# Minibinder variants against a bacterial acylphosphatase

A glutamate midway along a β-strand marks this site on a bacterial acylphosphatase, with a second glutamate two residues further on and a third on a neighbouring helix. All structures and binding changes described here are computed predictions, not measurements.

Target sequence: MARICLHAYVGGRVQGVGFRQSTRDEAERLGLDGWVRNLEDGRVEVLWEGEEEQVKALQRWLERGPRRARVAGVEVEALPLQGIAGFIVRR

Starting minibinder, 73 residues: DRRFRYDLTIKPSRPDGDETVYVLTVVATEFAPGRPPVEYLNFRAYAADYAEAERLARGLLARARRRVAERLQ

This is the structural model for those sequences.
């Protein structure tokens, strides 16, 4: 019902394991807008927004990631809605 | 003015029924006049045992406090 926006840093063995592509696929399945990117320090950064239930579902998914990932931590913060259309892999 | 409460928890979890994983969670809750409390951030980390969880806890809390300070600037 309510639309919300979350932003996260995901740490662990999360690069080179299909994390960005899997996040985009899951976000699209959930009908969420936003983006995902790799950071130079080895983390993955994600911003996503949409229906609260679906936003929280992606948050839970990020705790596991794709099969090859080993997530060691997820640092989430709330942000104002960004007005993004679609979900993309960013540079 | 805006005030923040930080809550740290360490909880065991058995997601597959075999192996215990310890979940550390730091939640910063924002309080402001005229508004209900809001979950401002939620930082999670995972540890294989309680000793590792305790070693990580202070750092996780410190990072959460630092992030709030950065966003208030």
């Amino acid at each position: 019902m309510a639309r919300i926006c979350l932003h996260a840093y995901v740490g662990g063995r999360v690069q080179g394991v299909g994390f960005r592509q899997s996040t985009r696929d899951e976000a699209e399945r959930l009908g969420l807008d936003g983006w995902v990117r790799n950071l130079e320090d080895g983390r993955v950064e994600v911003l996503w927004e949409g229906e609260e239930e679906q936003v929280k579902a992606l948050q839970r998914w990020l705790e596991r990631g794709p099969r090859r990932a080993r997530v060691a931590g997820v640092e989430v913060e709330a942000l104002p809605l960004q007005g993004i259309a679609g979900f993309i892999v960013r540079r | 003015d805006r005030r923040f409460r930080y809550d740290l928890t360490i909880k065991p979890s058995r997601p597959d029924g075999d192996e215990t994983v310890y979940v550390l969670t730091v939640v910063a809750t924002e309080f402001a006049p005229g508004r209900p409390p809001v979950e401002y951030l939620n930082f999670r980390a995972y540890a294989a045992d309680y000793a590792e969880a305790e070693r990580l806890a202070r750092g996780l809390l410190a990072r959460a406090r630092r992030r709030v300070a950065e966003r208030l600037q």

The binder's third strand pairs with the target through backbone hydrogen bonds to target Ala72, Val74, Val76 and Ala78. Arginines on the binder's helix reach target Glu75 and Glu77. Each round places one mutation in the current lead, initially the starting design.

## Round 1: R67E

Binder Arg67, on the helix, forms salt bridges with target Glu75 and Glu77, rests against Tyr9 and lies near Arg43. The predicted effect of R67E is that binding gets much weaker, and the mutation is dropped. No reliable pose emerges, plausibly because the reversed charge repels both glutamates.

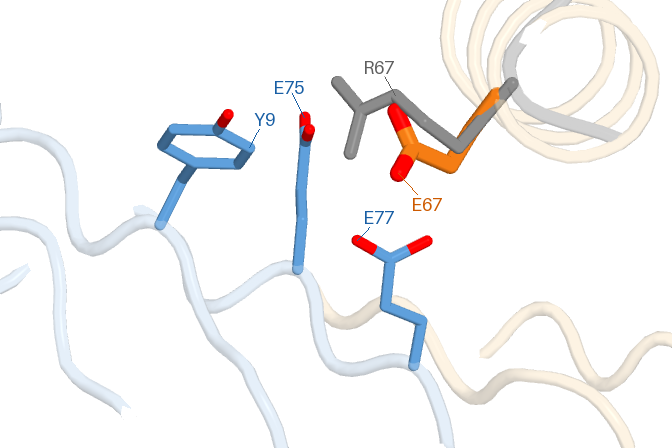
R67E on the earlier pose, with the old side chain gray, the new one orange and target Tyr9, Glu75 and Glu77 blue. Each close-up shows one of several predicted models, with close polar atoms joined by dashes; some don't hold up in repeat predictions, and the text doesn't count them.

## Round 2: F43L

Binder Phe43, on the pairing strand, lies against target Glu75. Predicted engagement with F43L is greatly reduced, so phenylalanine stays. The variant cannot be placed with confidence; leucine may lack the broad face needed here.

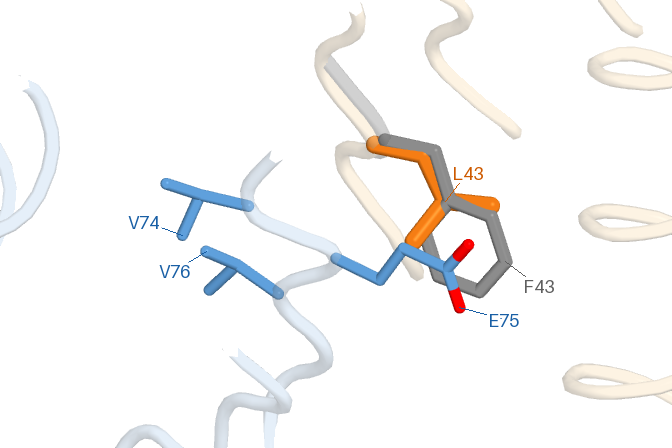
F43L on the earlier pose, with target Val74, Glu75 and Val76.

## Round 3: R44I

Binder Arg44, also on the pairing strand, contacts target Glu63 through packing and a salt bridge, while its backbone bonds to Val74. The binder bearing R44I is predicted to engage less tightly than the current lead and is set aside. Ile44 keeps the packing and backbone bond but loses the salt bridge, and binder Arg71 loses its hydrogen bond to target Ala78. The short, branched side chain apparently offers nothing in compensation.

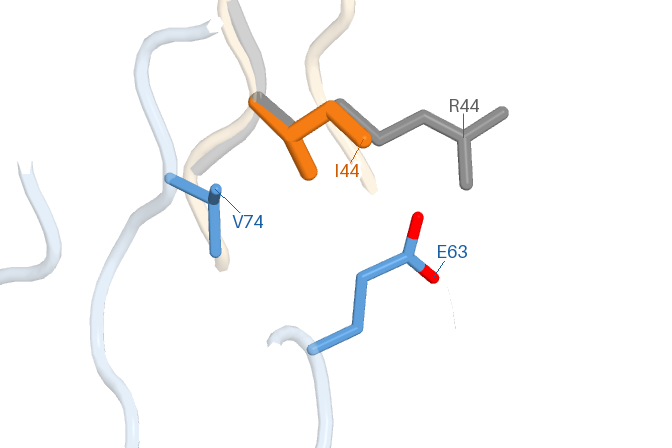
R44I with target Glu63 and Val74.

## Round 4: R44M

R44M replaces the same arginine, the partner of target Glu63, with methionine. This mutation greatly improves predicted binding and enters the current lead.

Met44 also gives up the salt bridge, but packs against target Gly73 and Val74 as well as Glu63, with the backbone bond intact. Binder Tyr46 trades its contact with target Gly73 for a hydrogen bond to the Glu63 backbone. The contrast with isoleucine suggests that the gain comes from the fit of a flexible, unbranched chain, rather than simply from removing the charge.

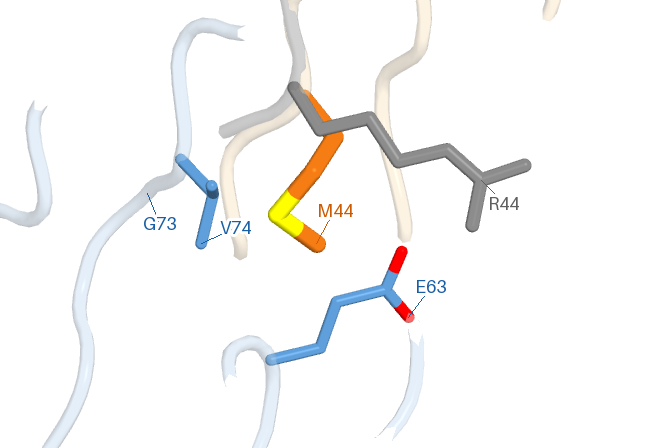
R44M with target Glu63, Gly73 and Val74.

## Round 5: L60R

Binder Leu60, on the helix, only grazes target Glu75. The L60R change sharply decreases predicted affinity and is discarded. No dependable pose results. Despite the nearby acid, arginine may disrupt nonpolar packing between the binder's helix and sheet.

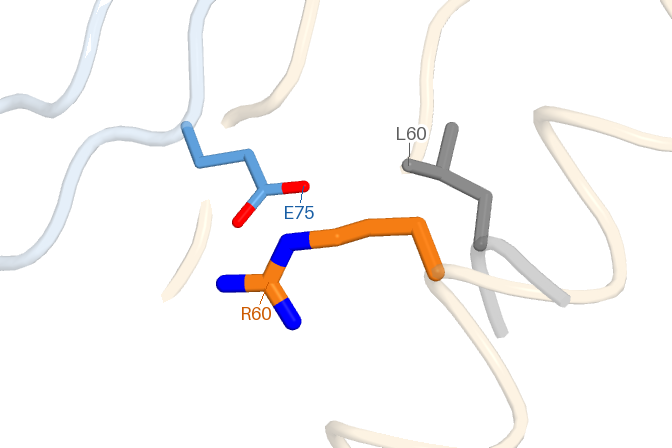
L60R on the earlier pose, with target Glu75.

## Round 6: F43S

F43S removes the binder ring that covers target Glu75. Predicted binding gets much weaker, and the current lead stands. Ser43 barely reaches target Val74 and Glu75, and binder Pro15 loses contact with target Arg64. Binder Tyr40 gains packing with target Glu77, and binder Arg67 a salt bridge to Glu75, but these seem unable to replace the ring.

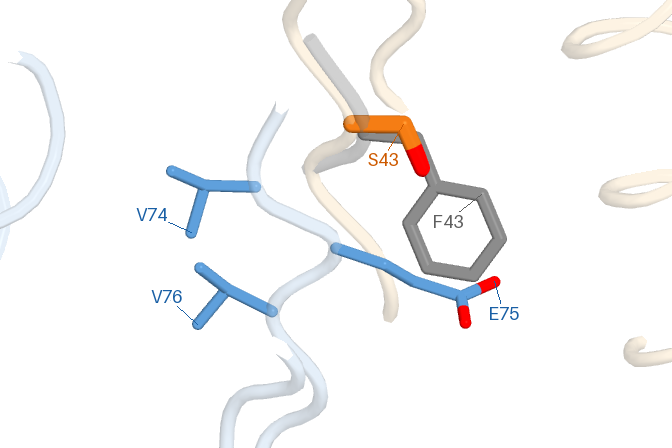
F43S with target Val74, Glu75 and Val76.

## Round 7: F43H

F43H exchanges the phenyl ring beside target Glu75 for a smaller, polar one. Modelled engagement is reduced, and the mutation is not kept. His43 still lies against Glu75, so a flat ring may preserve part of phenylalanine's contribution.

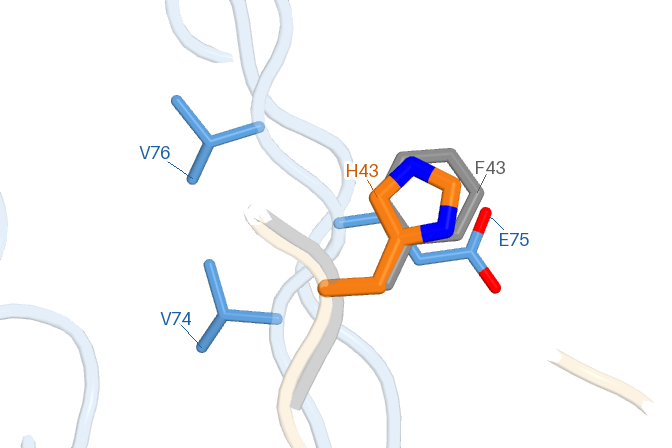
F43H with target Val74, Glu75 and Val76.

## Round 8: F43E

F43E puts an acid where binder Phe43 meets target Glu75. This variant is expected to engage far less tightly than the current lead and is rejected. Its pose is uncertain, and charge repulsion probably compounds the loss of the ring.

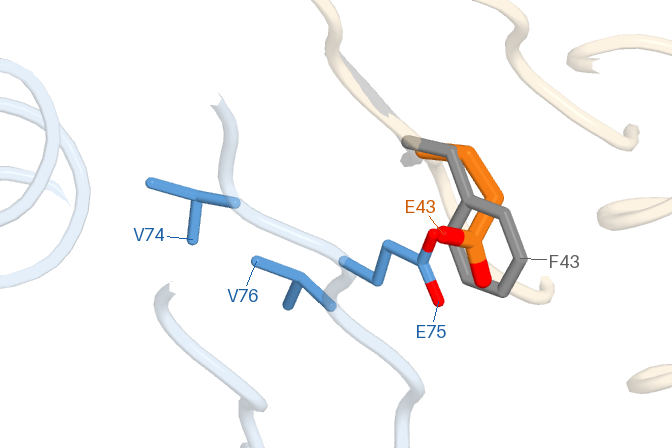
F43E on the earlier pose, with target Val74, Glu75 and Val76.

## Round 9: L41F

Binder Leu41, on the pairing strand, sits against target Glu77. Introducing L41F severely impairs predicted binding, so leucine remains. No convincing complex forms in the model, perhaps because the ring is too bulky for this space.

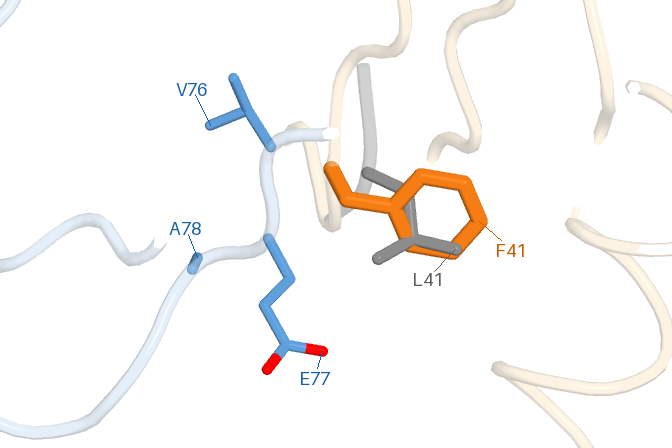
L41F on the earlier pose, with target Val76, Glu77 and Ala78.

## Round 10: L24P

Binder Leu24, on the second strand, has no consistent target contact. The L24P change increases predicted affinity and is carried forward. Pro24 likewise makes no lasting contact, but binder Tyr40 gains packing and a hydrogen bond with target Glu77, while binder Arg71 loses its salt bridge to that residue. Proline usually disturbs strands; here it may adjust the sheet, although the contacts do not establish how.

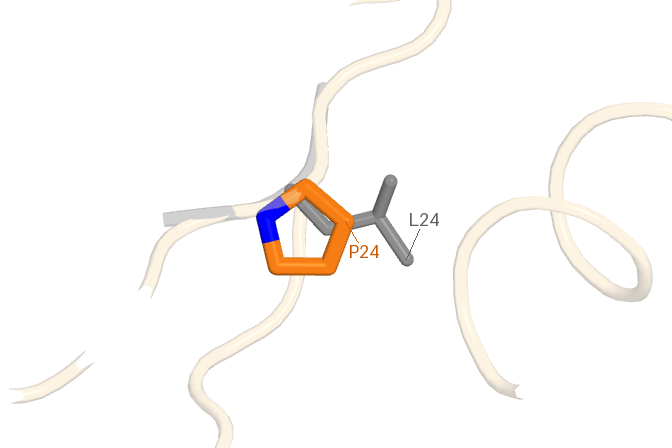
L24P, with no target residue close enough to draw.

## Round 11: E39L

Binder Glu39, on the pairing strand, only brushes target Gln59 and Ala78. The computed effect of E39L is that binding weakens greatly, and glutamate is retained. The variant has no reliable pose, a result that these marginal contacts do not explain.

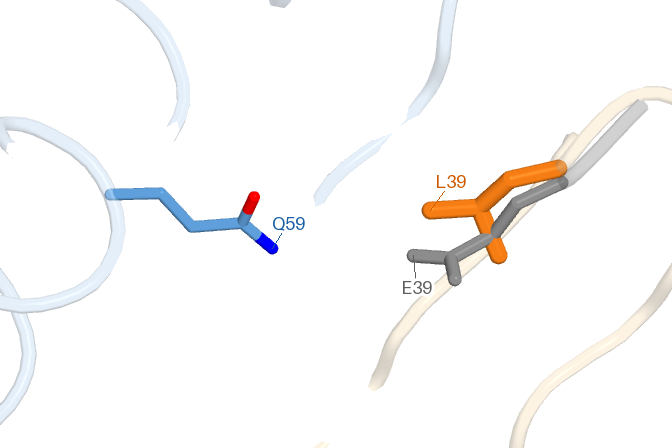
E39L on the earlier pose, with target Gln59.

## Round 12: R67D

In the current lead, binder Arg67 forms a salt bridge with target Glu77. Predicted engagement falls steeply with R67D, which is dropped. As with glutamate here, the binder cannot be confidently placed, consistent with an attraction turning into a repulsion.

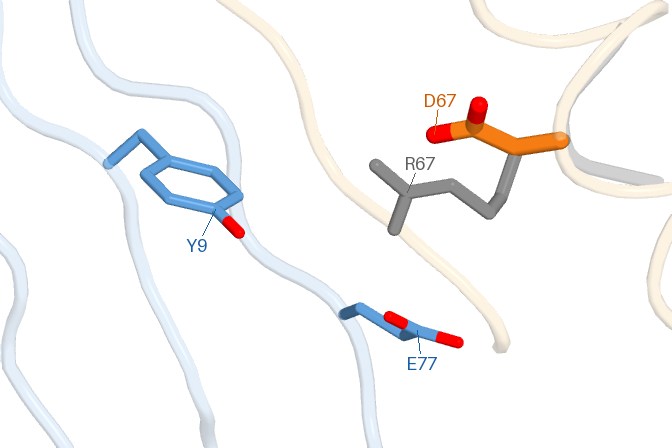
R67D on the earlier pose, with target Tyr9 and Glu77.

## Round 13: A28V

Binder Ala28, on the second strand, makes no persistent contact with the target. The binder bearing A28V is predicted to engage more tightly and becomes the current lead. Val28 also stays off the interface, but binder Arg63 and Arg67 now pack against target Glu75 and Glu77, respectively. Valine suits β-strands and may firm up the fold that positions the helix.

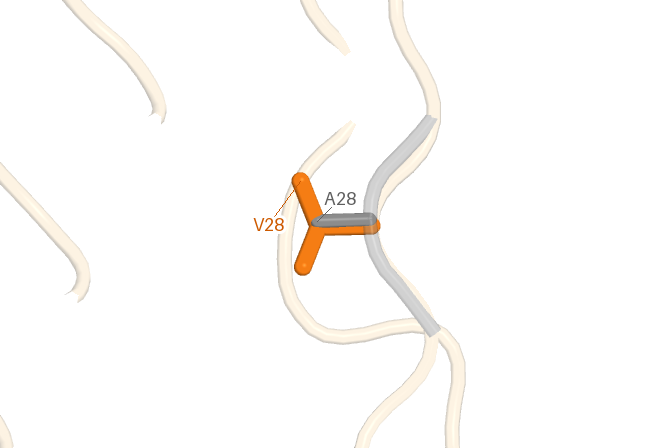
A28V, with no target residue close enough to draw.

## Round 14: D16P

Binder Asp16, in a loop, forms a salt bridge with target Arg64. Introducing D16P has essentially no effect on predicted binding, and the current lead is unchanged. Pro16 makes no stable target contact. The bridge may contribute little, or a stiffer loop may offset its loss.

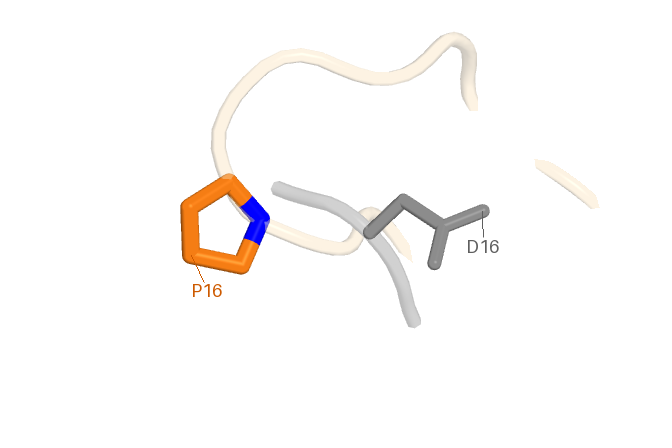
D16P with the old binder laid onto the new pose and no target residue close enough to draw.

## Round 15: L41I

L41I swaps binder Leu41, which touches target Glu77, for its β-branched isomer. The change greatly decreases computed affinity and is not adopted. The binder takes a different pose, in which Ile41 only skims target Val74 and Glu75. Shape therefore appears to matter here even at constant size.

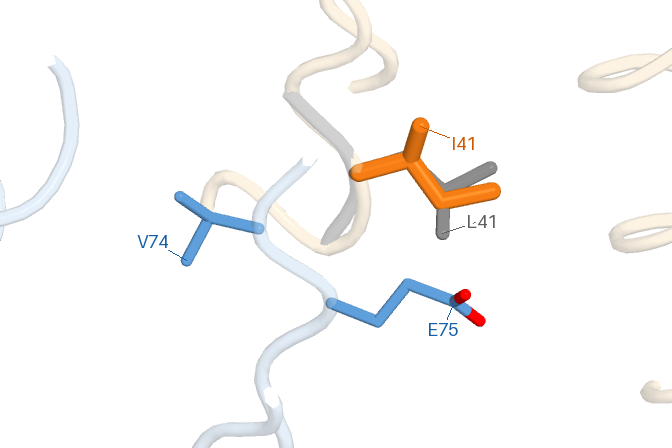
L41I with the old binder laid onto the new pose, showing target Val74 and Glu75.

## Round 16: L41K

L41K places a positive charge where binder Leu41 meets target Glu77. Binding is predicted to get much weaker, so leucine stays. No trustworthy pose emerges. Taken with phenylalanine and isoleucine, this suggests that leucine's particular nonpolar fit matters more than a possible salt bridge.

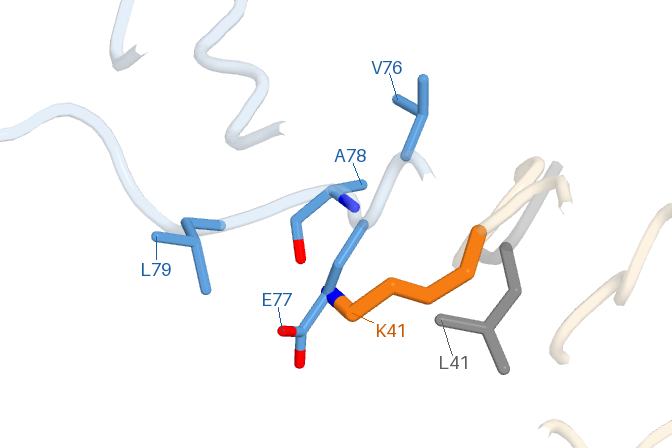
L41K on the earlier pose, with target Val76, Glu77, Ala78 and Leu79.

## Final design and target preferences

The best design carries L24P/A28V/R44M. Its interface is confidently modelled, and its predicted binding is much stronger than that of the start.

Final sequence: DRRFRYDLTIKPSRPDGDETVYVPTVVVTEFAPGRPPVEYLNFMAYAADYAEAERLARGLLARARRRVAERLQ

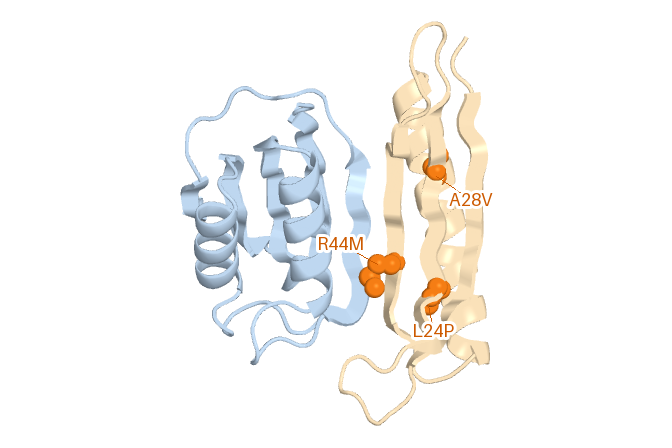
The final complex, with the target pale blue, the binder pale orange and the L24P/A28V/R44M side chains as orange spheres.

The predictions favor a paired strand in which binder Tyr40, Asn42, Met44 and Tyr46 form backbone hydrogen bonds with target Ala78, Val76, Val74 and Ala72, respectively. Among the side chains tried, they prefer leucine at binder position 41 against target Glu77, a nonpolar aromatic ring at 43 against Glu75, and flexible methionine at 44 across Glu63, Gly73 and Val74.

In the model, the helix supplies the complementary charge, with binder Arg63 pairing with target Glu75 and binder Arg67 with Glu77. Binder Pro24 and Val28 appear to help indirectly, whereas the loop salt bridge from Asp16 seems replaceable.

The predictions disfavor acids at binder positions 43 and 67, smaller side chains at 43, isoleucine at 41 or 44, phenylalanine at 41 and leucine at 39. They also argue against replacing binder Leu41 or Leu60 with a positive residue merely because a target glutamate is near.